# Minibinder substitutions against acylphosphatase

An isoleucine at the end of a helix marks this site on acylphosphatase from Gammaproteobacteria, offering a hydrophobic knob to an 85-residue minibinder. Every structure here, and every gain, loss or tie, is computed rather than measured.

Target sequence: MAKICISAFVAGKVQGVWFRKSTMDEALSYGLTGWVRNLSDGRVQVMLCGESNAVRQVEAWLQIGPALANVAQVISESLPYDESFNGFVMRGDEREC

Starting binder: EEEYLWVTALMSKEQMLAIFRAYRGKIVFAARLEDGTWIFAVPRSLVSRAEIERLARELGIRPRIIVKEGEEVIINGVRYSRLSR

This is the structural model for those sequences.
């Protein structure tokens, strides 16, 4: 099976609604690596890496989001597979920077 | 090359989440339109029209189903597609 990465930007009511935690849970359930973070402009950015079918499943889920979110737009870009990520982590400055 | 069932229906987010869980691993595209309509796609080889119609009846929704080869569809002049390969 081919492995890919995607980089996605999610806009809408997507911060303060458990989006990062839910994205991490979805990604881990499909065995993906990468990360998710809040951006200062109100968007969420996601890096998803793994088997192409699994990446596409989580990409499709980003259009839906967790129950409290209201996703207005997802813009994503396919990237070559990057094996450097360990697991899937939440990043960003919610409590730190 | 591969045929997909492209499904549109007016439904709640909770109903869309139920569909996503029912077809986990099989949904290759999803989006919400401004009028509350959802669109999603599944490979025809994995999910039949009849299965979708049965689930829709159980959920009380009325789906419109388009069978289309390839990874895109145009609905009301708007293009929907998977990410390019």
């Amino acid at each position: 099976m081919a492995k890919i990465c995607i980089s996605a930007f999610v806009a809408g009511k997507v911060q303060g609604v458990w989006f990062r935690k839910s994205t991490m849970d979805e990604a881990l359930s499909y065995g993906l690596t990468g990360w998710v973070r809040n951006l200062s402009d109100g968007r969420v950015q996601v890096m998803l890496c793994g088997e192409s079918n699994a990446v596409r499943q989580v990409e499709a889920w980003l259009q839906i989001g967790p129950a409290l979110a209201n996703v207005a737009q997802v813009i994503s870009e396919s990237l070559p597979y990057d094996e450097s990520f360990n697991g899937f982590v939440m990043r960003g400055d919610e409590r730190e920077c | 090359e591969e045929e997909y069932l492209w499904v549109t229906a007016l439904m709640s987010k909770e109903q869309m989440l139920a569909i996503f869980r029912a077809y986990r691993g099989k949904i290759v595209f999803a989006a919400r339109l401004e009028d509350g309509t959802w669109i999603f796609a599944v490979p025809r080889s994995l999910v039949s029209r009849a299965e979708i119609e049965r689930l829709a009846r159980e959920l009380g929704i009325r789906p419109r189903i388009i069978v289309k080869e390839g990874e895109e569809v145009i609905i009301n002049g708007v293009r929907y597609s998977r990410l390019s390969r």

The binder initially surrounds that residue, target Ile64, with Lys13, Met16, Leu17 and Phe20 from its first helix and Ala30 and Trp38 from its strands. Its loop from Arg24 to Ile27 hydrogen-bonds to target Ser29, Tyr30 and Gln57, while its tail lies by target Arg56, Glu59 and Ser78. Each mutant is made from, and compared with, the best binder so far, the incumbent.

1. In mutant L83M, predicted binding is preserved. Leu83, in the binder's tail, rests against target Arg56 and Glu59, whereas methionine keeps only Arg56. Elsewhere, binder Lys13 gains a hydrogen bond to the backbone of target Gly65. With no net advantage, the starting design remains the incumbent.

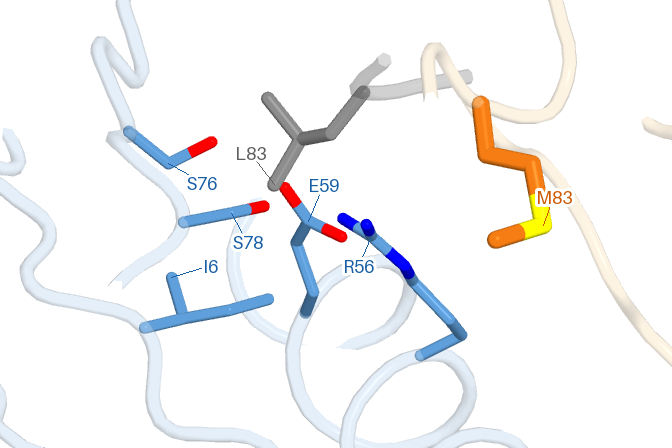
L83M beside target Arg56 and Glu59, with the old side chain gray, the new one orange and target residues blue. Each close-up shows one of several predicted models, with close polar atoms joined by dashes; the description keeps to bonds found in a majority of the models.

2. Due to M16W and L83H, the modelled interaction is undermined. Binder Met16 originally touches target Ile64, and Leu83 meets target Arg56 and Glu59, but the mutant cannot be placed reliably. Tryptophan may crowd the helix contact, though either substitution could be responsible. Both are dropped.

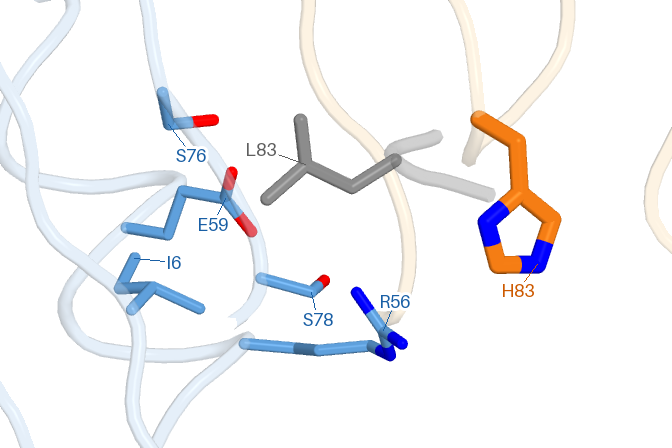
L83H near target Arg56, Glu59 and Ser76.

3. With R24A applied, binding is predicted to be reduced. In the binder's loop, Arg24 hydrogen-bonds to target Ser29 and lies against Tyr30. Alanine lacks both the reach and the polar tip, which may be why no dependable arrangement emerges. Arginine stays.

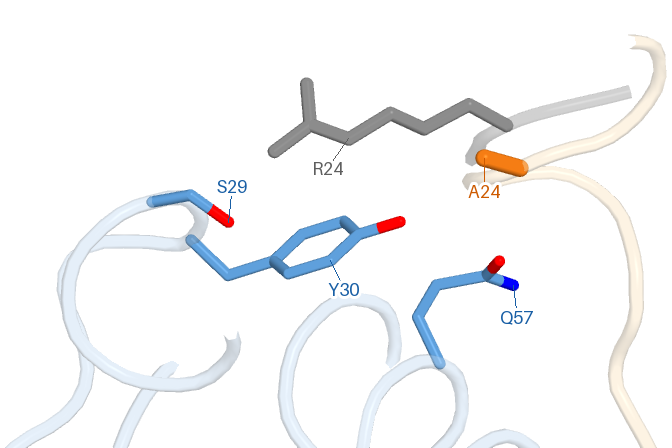
R24A laid onto the earlier design's pose, near target Ser29, Tyr30 and Gln57.

4. The computed verdict on L83R is that binding holds steady. The new arginine still leans on target Arg56 but loses Glu59 and brings like charges together. A flexible tail may accommodate that repulsion. The incumbent is unchanged.

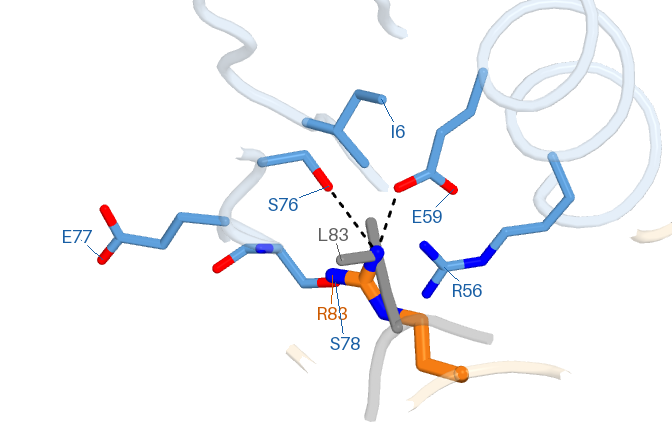
L83R near target Arg56, Glu59 and Glu77.

5. Here F20L is examined, and predicted binding is essentially unaffected. Leucine retains this helix position's contacts with target Trp61 and Ile64, adding Ala60 and a bond from its backbone to Gln57. Binder Lys13, however, loses its bond to the target's Ile64 backbone and its packing against Ala67. These changes may cancel, and Phe20 stays.

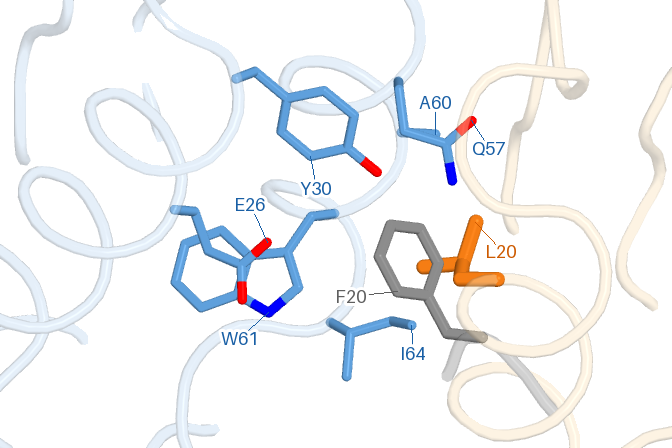
F20L among target Gln57, Ala60, Trp61 and Ile64.

6. Together, K13L and I27D are predicted to weaken binding greatly, and neither is kept. Leucine cannot replace the lysine's hydrogen bonds to the target backbone at Ile64, Pro66 and Ala69. Aspartate puts a charge where binder Ile27 bonds through its backbone to target Gln57. Either could hurt, and the mutant has no trustworthy placement to inspect.

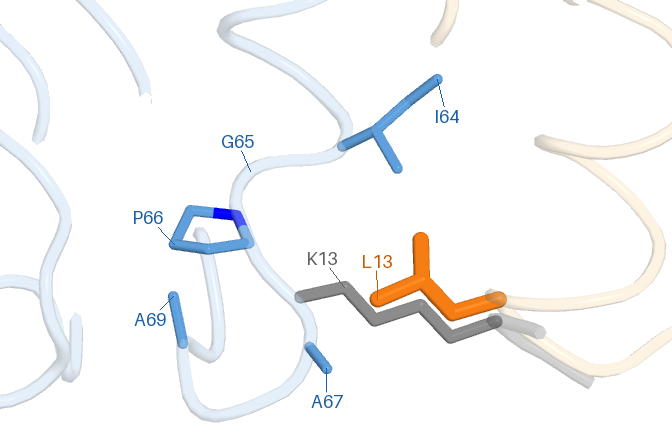
K13L laid onto the earlier design's pose, near target Ile64, Pro66 and Ala69.

7. In mutant F20Y, predicted binding is enhanced. The ring still sits against target Trp61 and Ile64, and now also touches and hydrogen-bonds to target Glu26. The hydroxyl probably supplies a polar partner at the edge of the hydrophobic patch without sacrificing packing. This mutant becomes the incumbent.

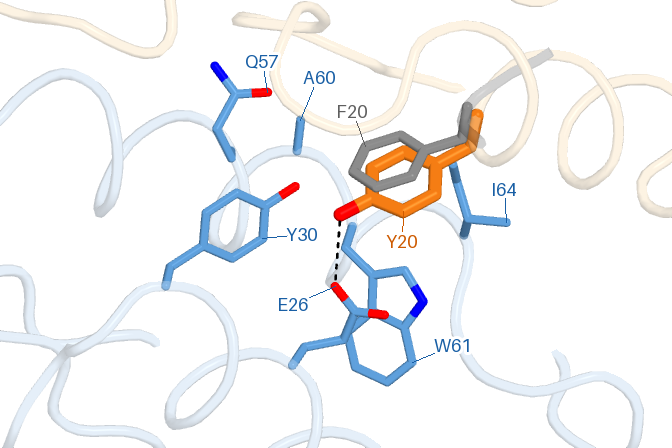
F20Y among target Glu26, Trp61 and Ile64.

8. Due to A31K, the modelled interaction is reinforced. On the binder's second strand, alanine and lysine alike only graze target Gln63, so the contacts do not explain the gain. Lys31 is carried forward.

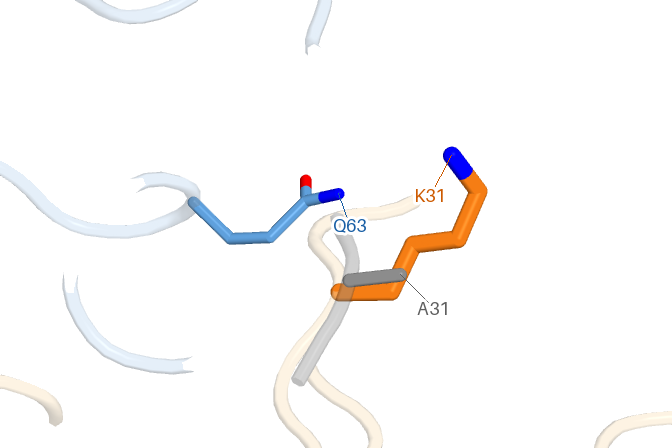
A31K beside target Gln63.

9. With G25Q and L83V applied, binding is expected to fall. The backbone of binder Gly25 bonds to target Tyr30 and Gln57; glutamine keeps the Tyr30 bond and lies against that ring, but loses Gln57. In the tail, a glancing contact with target Arg56 gives way to nothing persistent. The effects cannot be separated, and both substitutions are dropped.

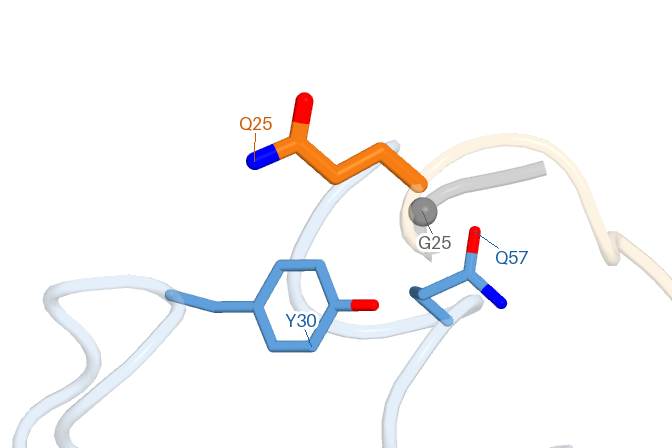
G25Q beside target Tyr30 and Gln57.

10. For L17R, the computed verdict is little change in binding. Leu17, on the binder's helix, touches target Ile64 and Ala67; arginine keeps Ile64 and bonds to the Gly65 backbone. Binder Ser84 gains bonds to target Glu59 and Ser76, but binder Lys13 loses its Ile64 bond and Ala67 packing. The incumbent stands.

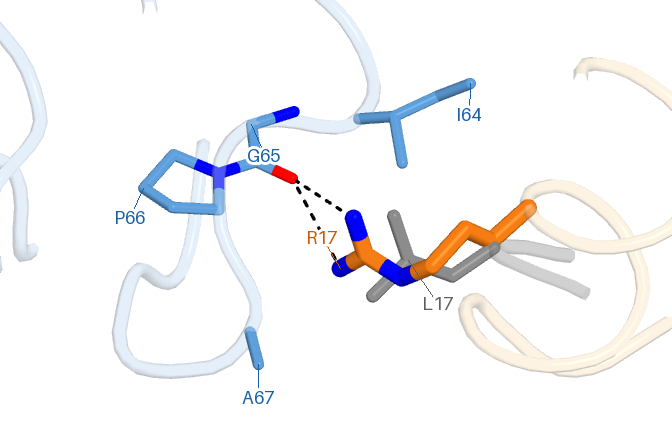
L17R near target Ile64, Gly65 and Ala67.

11. Here Y20W is examined, and modelled binding is about the same. Tryptophan also bonds to target Glu26 and covers Trp61 and Ile64, suggesting that another aromatic donor can serve. The backbones of binder Gly25 and Lys26 lose their bonds to target Gln57, however. Tyrosine is retained.

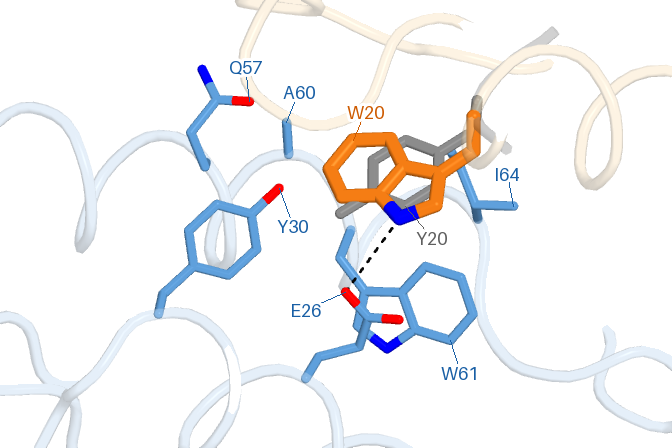
Y20W among target Glu26, Gln57, Trp61 and Ile64.

12. The pair W38I and S84R is predicted to weaken binding. On the binder's third strand, isoleucine loses tryptophan's hold on target Ile64, while position 84 swaps a faint contact with target Glu59 for one with Arg56. Binder Arg32 gains bonds to target Gln63 and Val71, apparently without making up the difference. Neither substitution is adopted.

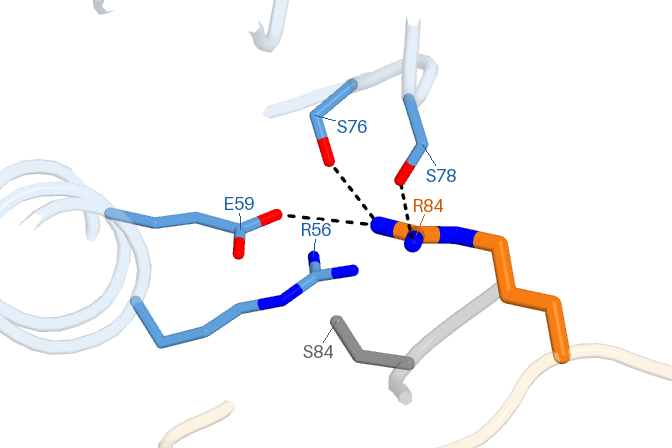
S84R near target Arg56 and Glu59, with the old binder laid onto the new pose.

13. In the mutant carrying Y20F and R24P, predicted binding is diminished. Phenylalanine keeps hydrophobic packing but cannot hydrogen-bond to target Glu26. Proline removes the salt bridge that binder Arg24 now makes to that glutamate, along with its bond to target Ser29. Binder Gly25 also releases target Gln57. Both substitutions plausibly contribute, and the incumbent stays.

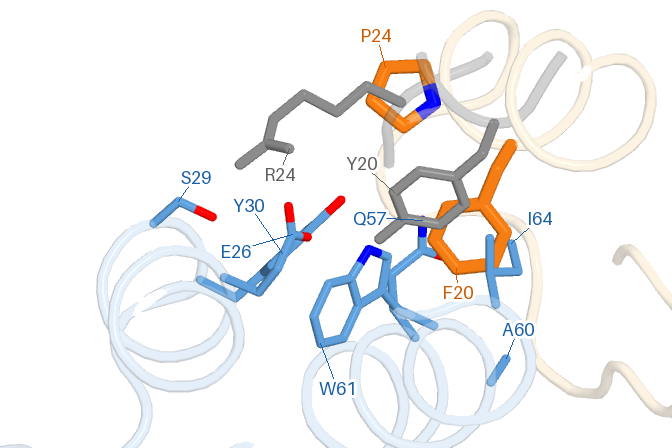
Y20F and R24P near target Glu26, Ser29, Tyr30 and Trp61.

14. With S84R alone, the modelled interaction is undisturbed. Where serine brushes target Glu59, arginine forms a salt bridge and lies against target Ser76, yet it earns no place in the incumbent. This points to losing binder Trp38 as the likely problem in mutant 12.

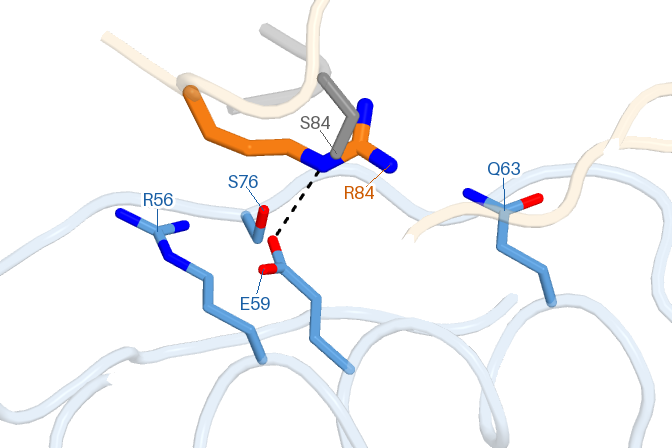
S84R near target Glu59 and Ser76, with the old binder laid onto the new pose.

15. With K26L and R82F applied, binding is predicted to be enhanced. Binder position 26 keeps its backbone bond to target Gln57. Phe82 settles against target Arg56, which the old arginine hardly reached, and binder Lys13 adds a bond to the target's Ala67 backbone. Trading like charge for an aromatic face may help, although neither substitution is tested alone. Both enter the incumbent.

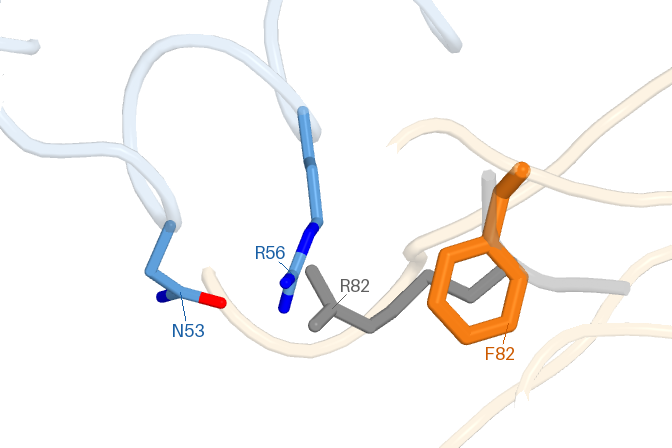
R82F beside target Asn53 and Arg56.

16. The computed verdict on G25A is that binding worsens. This loop position keeps its backbone bond to target Gln57 but loses Tyr30. Binder Lys13 also loses its bond to target Ala67, and binder Trp38 its contact with target Gln63. Even a methyl group may disturb a loop shape suited to glycine, which is retained.

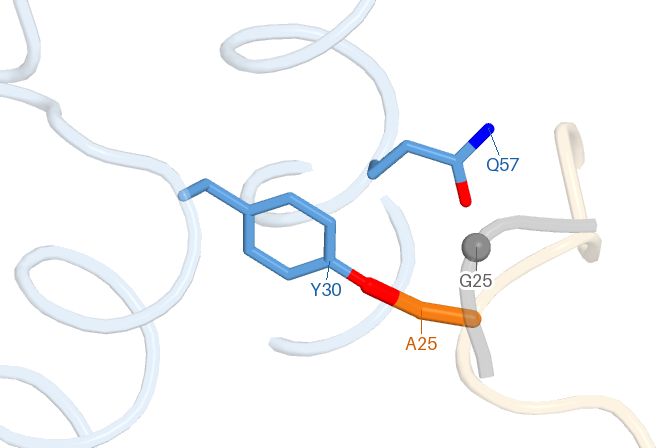
G25A near target Tyr30 and Gln57, with the old binder laid onto the new pose.

17. Here L17R is examined on the current incumbent, and predicted binding is diminished. Arginine keeps leucine's contact with target Ile64 and bonds to the Gly65 and Pro66 backbones, while binder Lys13 again loses its Ile64 bond and Ala67 packing. The two cations may compete, a cost perhaps offset in mutant 10 by the tail's added bonds. Leucine stays.

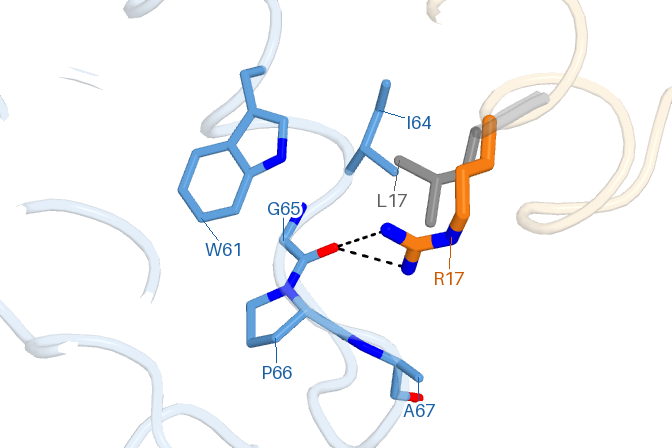
L17R near target Ile64, Gly65, Pro66 and Ala67.

18. V28R is predicted to strengthen binding greatly. On the binder's second strand, valine touches target Arg56, whereas arginine lies along target Asn53 and hydrogen-bonds to it. Binder Tyr20 gains packing and a bond with target Gln57, and binder Lys13 a bond to the target's Gly65 backbone, suggesting better seating across the interface. The substitution is kept.

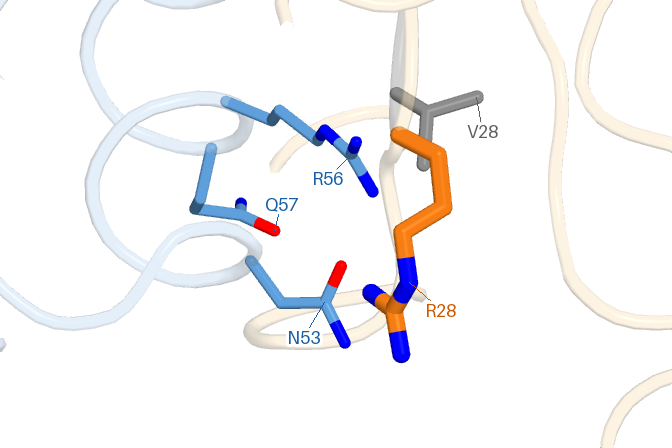
V28R among target Asn53, Arg56 and Gln57.

The best design overall is mutant 18, which carries F20Y, K26L, V28R, A31K and R82F. It has a confidently modelled interface and is predicted to bind far better than the start.

Final binder: EEEYLWVTALMSKEQMLAIYRAYRGLIRFAKRLEDGTWIFAVPRSLVSRAEIERLARELGIRPRIIVKEGEEVIINGVRYSFLSR

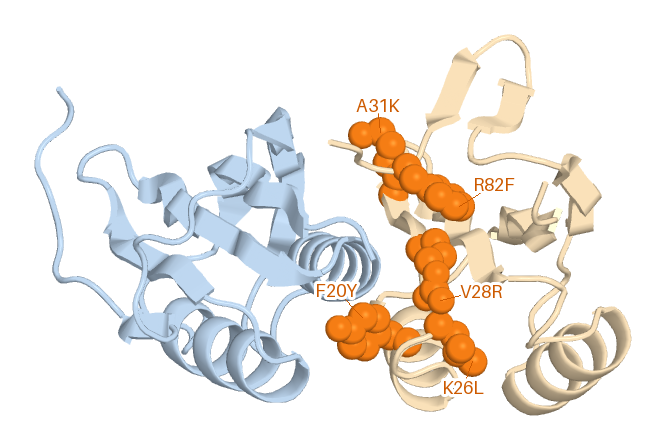
The whole final complex, with the target pale blue, the binder pale orange and side chains that differ from the start as orange spheres.

The predictions favor a hydrophobic collar around target Ile64, built from binder Met16, Leu17, Tyr20 and Trp38, with Lys13 donating hydrogen bonds to the target backbone where the helix ends. Position 20 does best with an aromatic donor, tyrosine or about equally tryptophan, that spans target Trp61 and Glu26.

Alongside, they favor binder Arg24 facing target Glu26 and Ser29, glycine at 25 presenting its backbone to target Tyr30 and Gln57, and arginine at 28 reaching target Asn53. Binder Leu26 and Phe82 are supported only as a pair, and Lys31 without a clear structural reason. Tail positions 83 and 84 tolerate the single substitutions tried.

The predictions argue against shortening binder Arg24, adding a side chain at 25 or placing arginine at 17 beside Lys13, and probably against shrinking Trp38. Replacing Lys13, charging position 27 and enlarging Met16 also look risky, though that evidence comes only from paired substitutions.